The target was a lysozyme from Acidiferrobacter, or possibly one domain of it.

Target sequence: MADSHVPDELIAQLQQDEGLRLAAYQDALGHWTIGYGHTPSRPGMTWTQDQALAMLRADCAAALRDVDRVLPWARRLGTVRHAVFVNMAFNMGIGRLNDFHRALAAARRGDHEACARHMQDSLWAQQVGDRARRLARQMRTNEWVLAHPLPRP

The site combined a loop region, including target H38, P40, R42, M45 and W47, with a helical face running from Q51 to R69. A 70-residue minibinder met it through its first and third helices.

Starting binder: DDDEVEAALEELLEIFEAGGLEEAVRFLEDALRRNPGSEGAQEALQPYFEVLQELNQRERRRRERRRRRR

Predicted structure:
């Protein structure tokens, strides 16, 4: 059974990638959303910051389990590159991630550059813009890439 | 089965908003116990149970520390 612990760096990355809304809203596709990208919600629902973070951690753990179940080889990429796929699964679902056949085949053989290129050559990349560029750079470099520098302690 | 998992996650959402971590954890524990042979339910609900249970236990420990300091 795969370990459901999520790297803190991935949580920080998702906080920035998803943004925080404590009152339910409709995303660009009309889905009721709350917290850090959690769907579904309902009109009028509100969460505290602690509730939003708790659900982000749980949603991320679920995405991580999906990646480990469907793409078990991805653990061999190392924590940082593996988290690229967890981030993508969180965003689009494991089924849609699994349709990235060329990117996944490239990653499986260790061709991180080709994987990054295939990720960026997708409708998903057009829709999410800078997020896809950052995740492709993370795949290429094996270094965490955040939208903004973390606040200093 | 997939419909049952979706319904459980929607119910979790409502319980979590209204009752917080403790009620959410109880709900998940009960849902997992009622469906021991369902791979779908176990795979979908287990990460929510594990994460929310850990957070609930941290919160209980925080409350106990505050009480002892009074």
């Amino acid at each position: 059974m795969a370990d459901s612990h999520v790297p803190d760096e991935l949580i920080a990355q998702l906080q920035q990638d998803e943004g925080l809304r404590l009152a339910a809203y409709q995303d660009a596709l009309g889905h009721w959303t709350i917290g850090y990208g959690h769907t579904p919600s309902r009109p009028g629902m509100t969460w505290t910051q602690d509730q939003a973070l708790a659900m982000l951690r749980a949603d991320c753990a679920a995405a991580l389990r999906d990646v480990d179940r469907v793409l078990p080889w991805a653990r061999r990429l190392g924590t940082v590159r593996h988290a690229v796929f967890v981030n993508m699964a969180f965003n689009m679902g494991i089924g849609r991630l699994n349709d990235f056949h060329r990117a996944l085949a490239a990653a499986r053989r260790g061709d991180h550059e080709a994987c990054a290129r295939h990720m960026q050559d997708s409708l998903w990349a057009q829709q999410v813009g800078d997020r896809a560029r950052r995740l492709a750079r993370q795949m290429r470099t094996n270094e965490w890439v955040l939208a903004h520098p973390l606040p200093r302690p | 089965d997939d419909d049952e998992v979706e319904a459980a996650l929607e119910e979790l959402l409502e319980i979590f908003e209204a009752g917080g971590l403790e009620e959410a954890v109880r709900f998940l524990e009960d849902a997992l116990r009622r469906n021991p042979g369902s791979e779908g339910a176990q795979e979908a609900l287990q990460p929510y149970f594990e994460v929310l249970q850990e957070l609930n236990q941290r919160e209980r420990r925080r409350r106990e520390r505050r009480r002892r300091r009074r």

All structures and binding outcomes here were computed predictions, not experimental measurements. Each trial made replacements in the binder and was compared with the incumbent, the best design up to that point.

## Trial 1: positions 17 and 47

E17->T + P47->G was disfavored by the calculation. In helix 1, binder E17 had formed a salt bridge with target R42 and a hydrogen bond to the T46 backbone. Threonine gave those up but hydrogen-bonded to target W47 and Q51. In helix 3, binder P47 had rested against target A61, A62 and R65, whereas glycine only grazed R65. Losing the proline ring may have been costly, though the replacements were not tested separately.

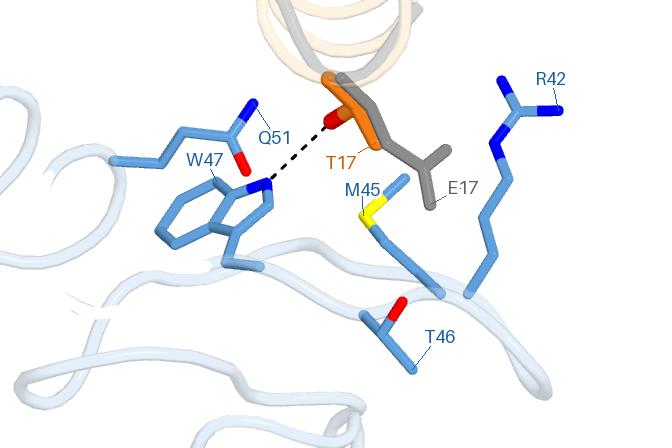
E17->T near target R42, T46 and W47, with the old side chain gray, the new one orange and target residues blue. Dashes in these pictures mark polar contacts in a single prediction; the discussion ignores those that don't recur across predictions.

## Trial 2: positions 14 and 48

With E14->Q + Y48->V, computed binding went down sharply, and the variant could not be placed reliably. Binder E14 had paired with target R42, while binder Y48 had covered target M55, A58 and A62 and hydrogen-bonded to D59. Glutamine lacks the charge for a salt bridge, and valine is short and cannot offer D59 a polar partner, so either could have mattered.

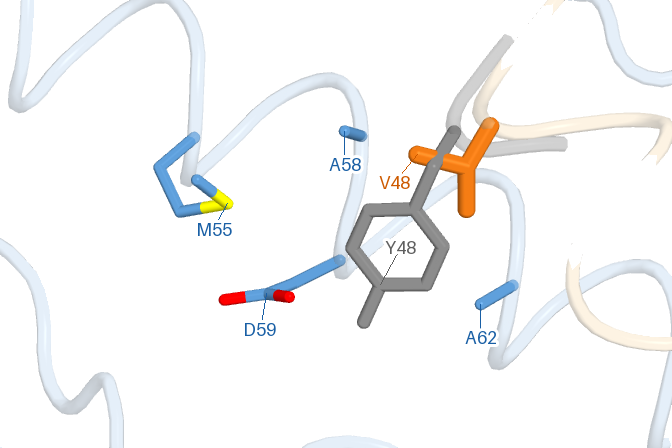
Y48->V near target M55, A58, D59 and A62, with the variant laid onto the earlier design's pose.

## Trial 3: positions 14 and 16

E14->Q + F16->Y underperformed badly in silico. Binder Q14 still touched target R42, but without the salt bridge. Binder F16 had nestled among target W47, Q51 and M55; tyrosine kept the latter two and lost W47, as did binder E17. The extra hydroxyl may have fitted this largely nonpolar spot poorly, although the lost charge could also explain the drop.

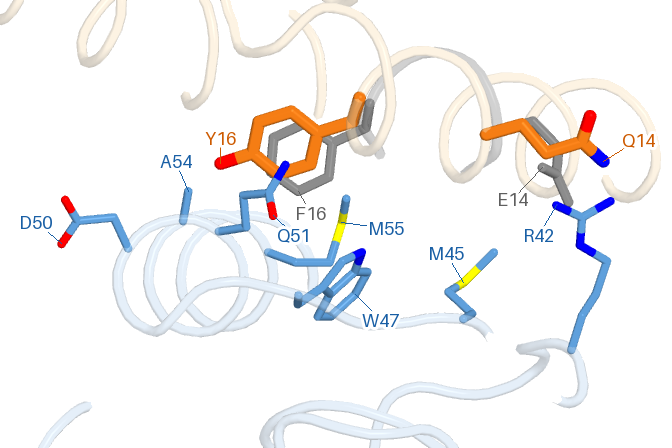
F16->Y and E14->Q near target R42, W47, Q51 and M55.

## Trial 4: positions 17 and 21

The predicted effect of E17->L + L21->W was strongly negative. Binder L17 kept contact with target M45 but lost glutamate's links to R42, T46 and W47. In helix 2, binder L21 had only brushed target A54, and the larger tryptophan reached Q51. That added surface apparently did not make up for leucine's inability to form side-chain hydrogen bonds with the loop.

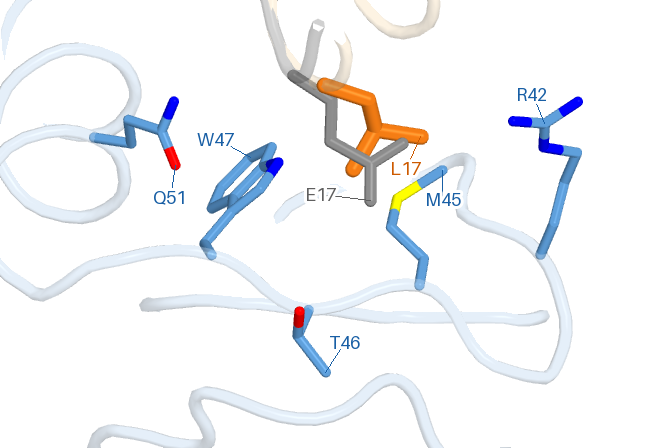
E17->L near target R42, M45, T46 and W47.

## Trial 5: positions 21 and 55

Computed binding went down with L21->A + L55->Q. Alanine at binder position 21 lost its slight touch on the target. Binder L55, in helix 3, had lain against target A54 and R57, and glutamine retained only A54. Binder L52 also slipped off A54. Thinner nonpolar coverage of this part of the target helix was a plausible cause.

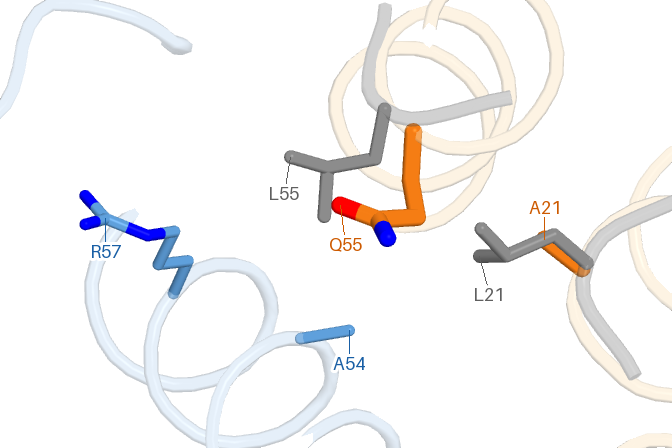
L55->Q and L21->A near target A54 and R57.

## Trial 6: positions 16 and 54

F16->Y + E54->I was heavily disfavored by the calculation, which found no dependable binding arrangement. Binder E54 had made no consistent target contact, while F16 had sat against target W47, Q51 and M55. Suspicion therefore fell on tyrosine again, though replacing an exposed glutamate might have affected the binder itself.

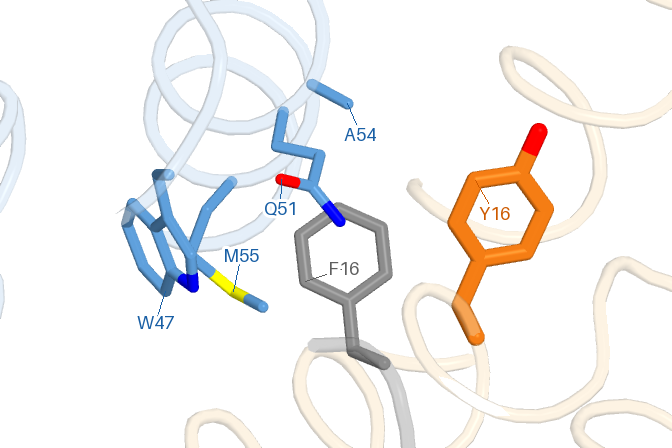
F16->Y near target W47, Q51 and M55, with the variant laid onto the earlier design's pose.

## Trial 7: positions 13 and 17

For L13->W + E17->R, the predicted effect was large and negative, and the binder's placement became uncertain. Binder L13 had fitted against target M45 and W47, where tryptophan may have been too bulky. Arginine at binder position 17 put a positive charge where glutamate had paired with target R42, so repulsion was another possibility.

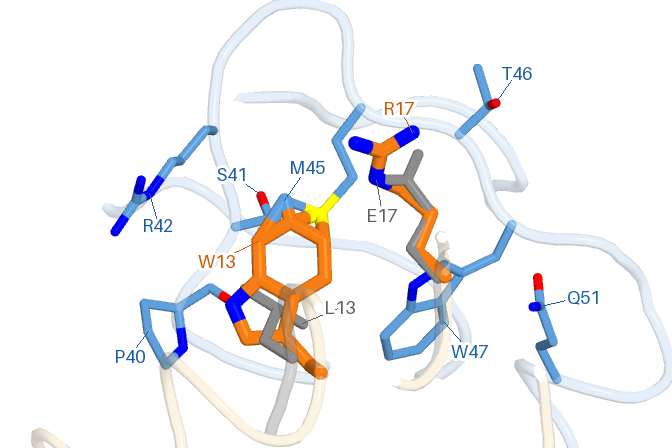
L13->W and E17->R near target R42, M45 and W47.

## Trial 8: position 17

E17->W outperformed the incumbent in silico and was carried forward. Tryptophan gave up the salt bridge to target R42 but spread across R42, G44 and M45, keeping a hydrogen bond to the T46 backbone. Binder L13 also gained contact with target S41, and binder E43 a salt bridge with target R65. This single replacement showed that position 17 did not need a charge. A broad ring with a hydrogen-bond donor seemed to suit the loop.

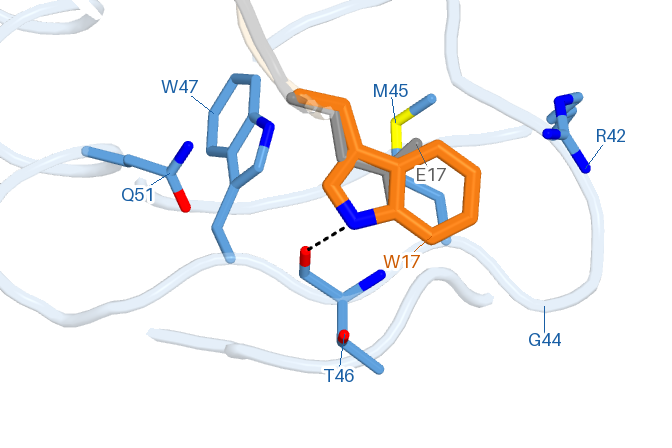
E17->W near target R42, G44, M45 and T46.

## Trial 9: positions 51 and 52

V51->A + L52->M was disfavored by the calculation. Binder V51 had touched target R57 and A58, and the smaller alanine reached only A58. Methionine shifted binder position 52 from target A54 to M55 and A58. Some contacts appeared elsewhere, but binder L13 lost target S41 and W47, and binder E43 lost its bridge to R65. A local change may thus have disturbed the wider fit.

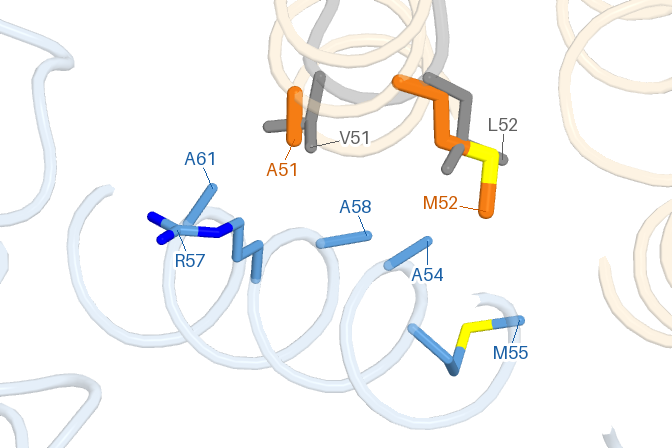
V51->A and L52->M near target A54, M55, R57 and A58.

## Trial 10: positions 43 and 52

Computed binding fell steeply with E43->L + L52->I. Binder E43, in helix 3, had formed salt bridges with target R65 and R69; leucine merely leaned on R69. Isoleucine, which branches closer to the backbone, lost binder L52's contact with target A54. Binder E50 picked up a salt bridge to R65, but that was apparently not enough to compensate.

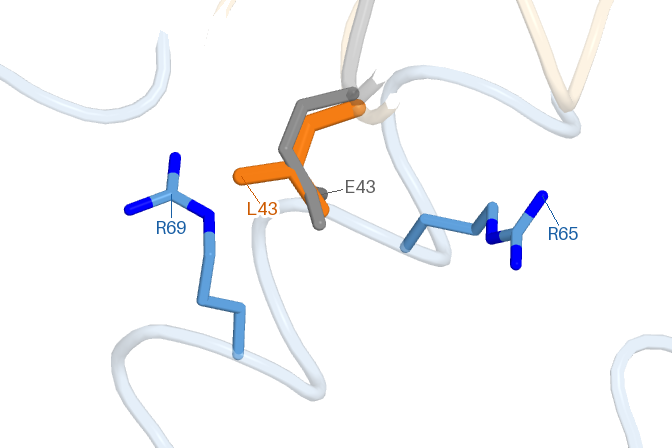
E43->L near target R65 and R69.

## Trial 11: positions 50 and 55

E50->M + L55->K greatly underperformed in silico and yielded no trustworthy model of the complex. Binder E50 had been only lightly in touch with target S4 and R65, while binder L55 had covered target A54 and R57. Together the replacements removed a negative charge and added a positive one opposite an arginine-rich helix, probably a poor electrostatic match.

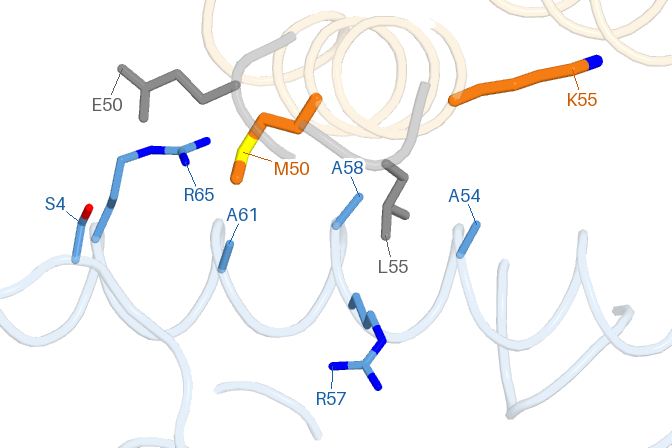
L55->K and E50->M near target S4, A54, R57 and R65.

## Trial 12: positions 43 and 52

The calculation strongly disfavored E43->A + L52->E and could not settle on a placement. Alanine could not reproduce binder E43's salt bridges to target R65 and R69. Glutamate at binder position 52 put a charge where leucine had met the methyl group of target A54, which probably offered it no compensating partner.

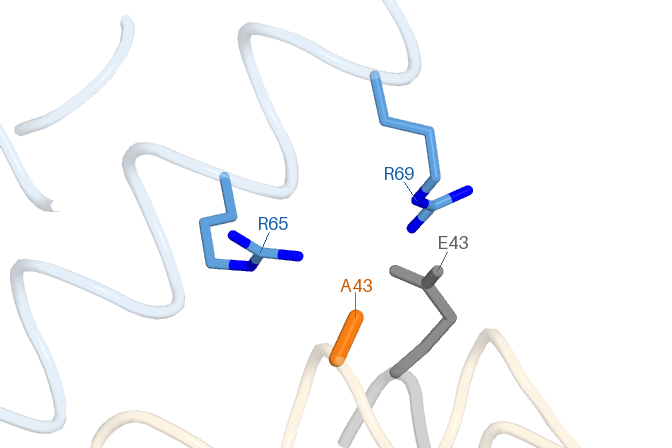
E43->A near target R65 and R69.

## Trial 13: positions 10 and 16

With E10->V + F16->N, computed binding went far down. Binder position 10 only skimmed target P40 before and after. Asparagine, however, lost the hold that binder F16 had on target W47, Q51 and M55, and binder W17 moved off target R42 and G44 toward Q51. The small polar side chain was the likelier cause, since it could not fill the space of a phenyl ring.

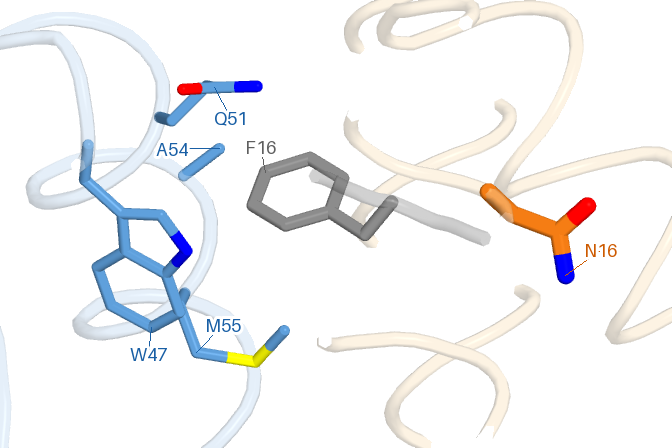
F16->N near target W47, Q51 and M55.

## Trial 14: positions 9 and 13

L9->R + L13->T was favored by the calculation and became the incumbent, with W17 retained. Binder L9 had made no lasting target contact, whereas arginine reached the backbone of target T39 with a hydrogen bond. Threonine gave up binder L13's contacts with target S41 and W47, kept M45 and hydrogen-bonded to H38. Binder E10 also settled against target P40. The loop's polar groups seemed to welcome partners, though neither replacement could be credited alone.

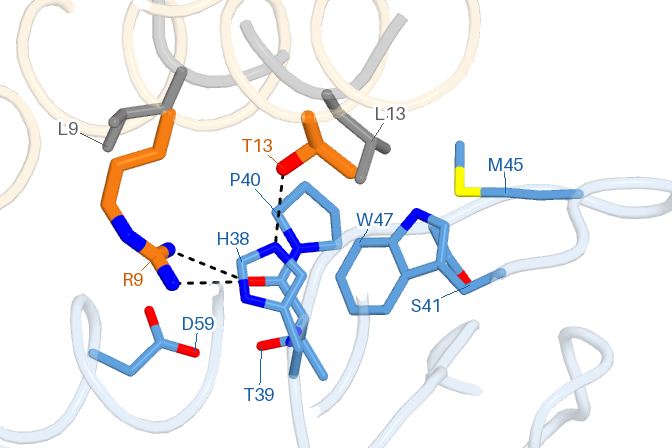
L13->T and L9->R near target H38, T39, P40 and M45.

## Trial 15: positions 17 and 48

Computed binding went up with W17->T + Y48->K, and both replacements were kept. Binder T17 covered less of the loop than tryptophan, but stayed against target M45 and W47 and hydrogen-bonded to W47. Binder K48 lost tyrosine's contact with target M55, kept A58 and A62, and turned the hydrogen bond with D59 into a salt bridge. Lysine plausibly suited this spot because its carbon chain could cover the alanines while its tip met the acid.

Threonine at position 17 had also appeared in the disfavored first trial, with a different partner and background, so its own contribution remained unresolved.

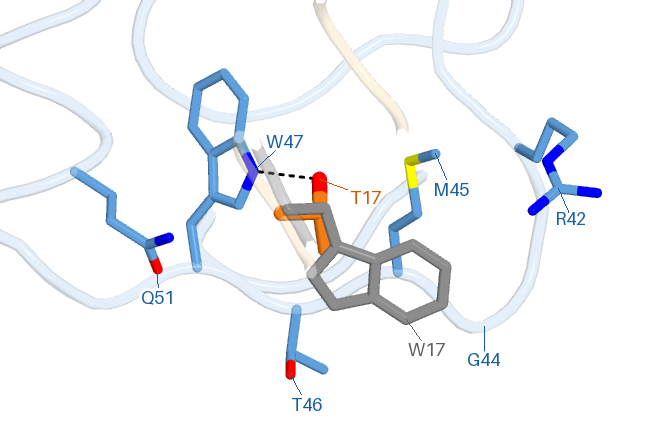
W17->T near target R42, M45, T46 and W47.

## Trial 16: positions 47 and 52

The predicted effect of P47->I + L52->Y was strongly negative. Binder I47 touched target R65 but lost proline's contacts with A61 and A62. Tyrosine moved binder position 52 from target A54 toward M55, while keeping A58. In helix 1, binder L12 lost target M55, and binder F16 lost its backbone hydrogen bond to target Q51. The larger side chains may have shifted how the binder sat.

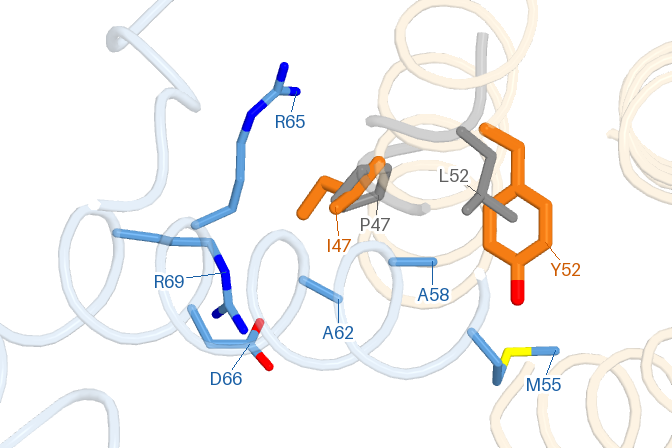
P47->I and L52->Y near target M55, A58, A62 and R65, with the old binder laid onto the new pose.

## What the predictions favor

The best design came from trial 15 and differed from the start by L9->R + L13->T + E17->T + Y48->K. It far outperformed the starting binder in silico, and its interface was modelled with confidence.

Final binder: DDDEVEAAREELTEIFTAGGLEEAVRFLEDALRRNPGSEGAQEALQPKFEVLQELNQRERRRRERRRRRR

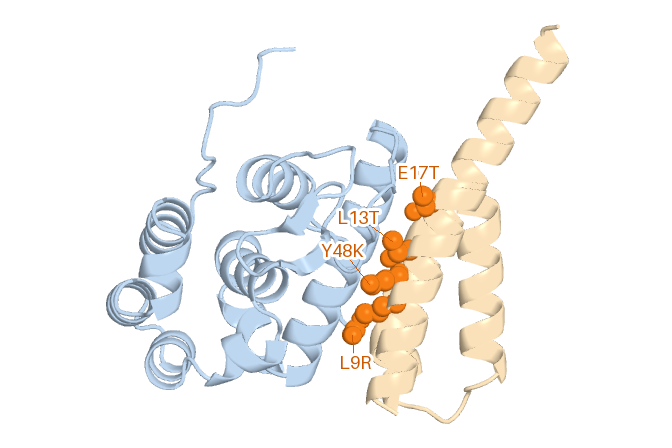
The final complex, with the target pale blue, the binder pale orange and side chains that differ from the start shown as orange spheres.

Against the target loop, the predictions favored side chains combining close contact with hydrogen bonding: binder T13 at target H38 and P40, and threonine or tryptophan at binder position 17 beside target M45. Binder R9 accompanied an improvement, but its hydrogen bond was not evident in the final model. Binder F16 appeared to be a nonpolar anchor among target W47, Q51 and M55, as every variant with tyrosine or asparagine there fared much worse.

Along the target helix, the predictions favored compact nonpolar side chains, namely binder P47, V51, L52 and L55, over target A54, A58, A61 and A62. They also favored matched charges: binder E14 with target R42, binder E43 with target R69, and binder K48 with target D59.

The changes to avoid were removing those acids, placing positive charges beside the target's arginines, adding bulk at binder position 13, and reshaping or charging the nonpolar face of helix 3. Nearly all replacements came in pairs, so these computed preferences were firmer as a pattern than for any single position.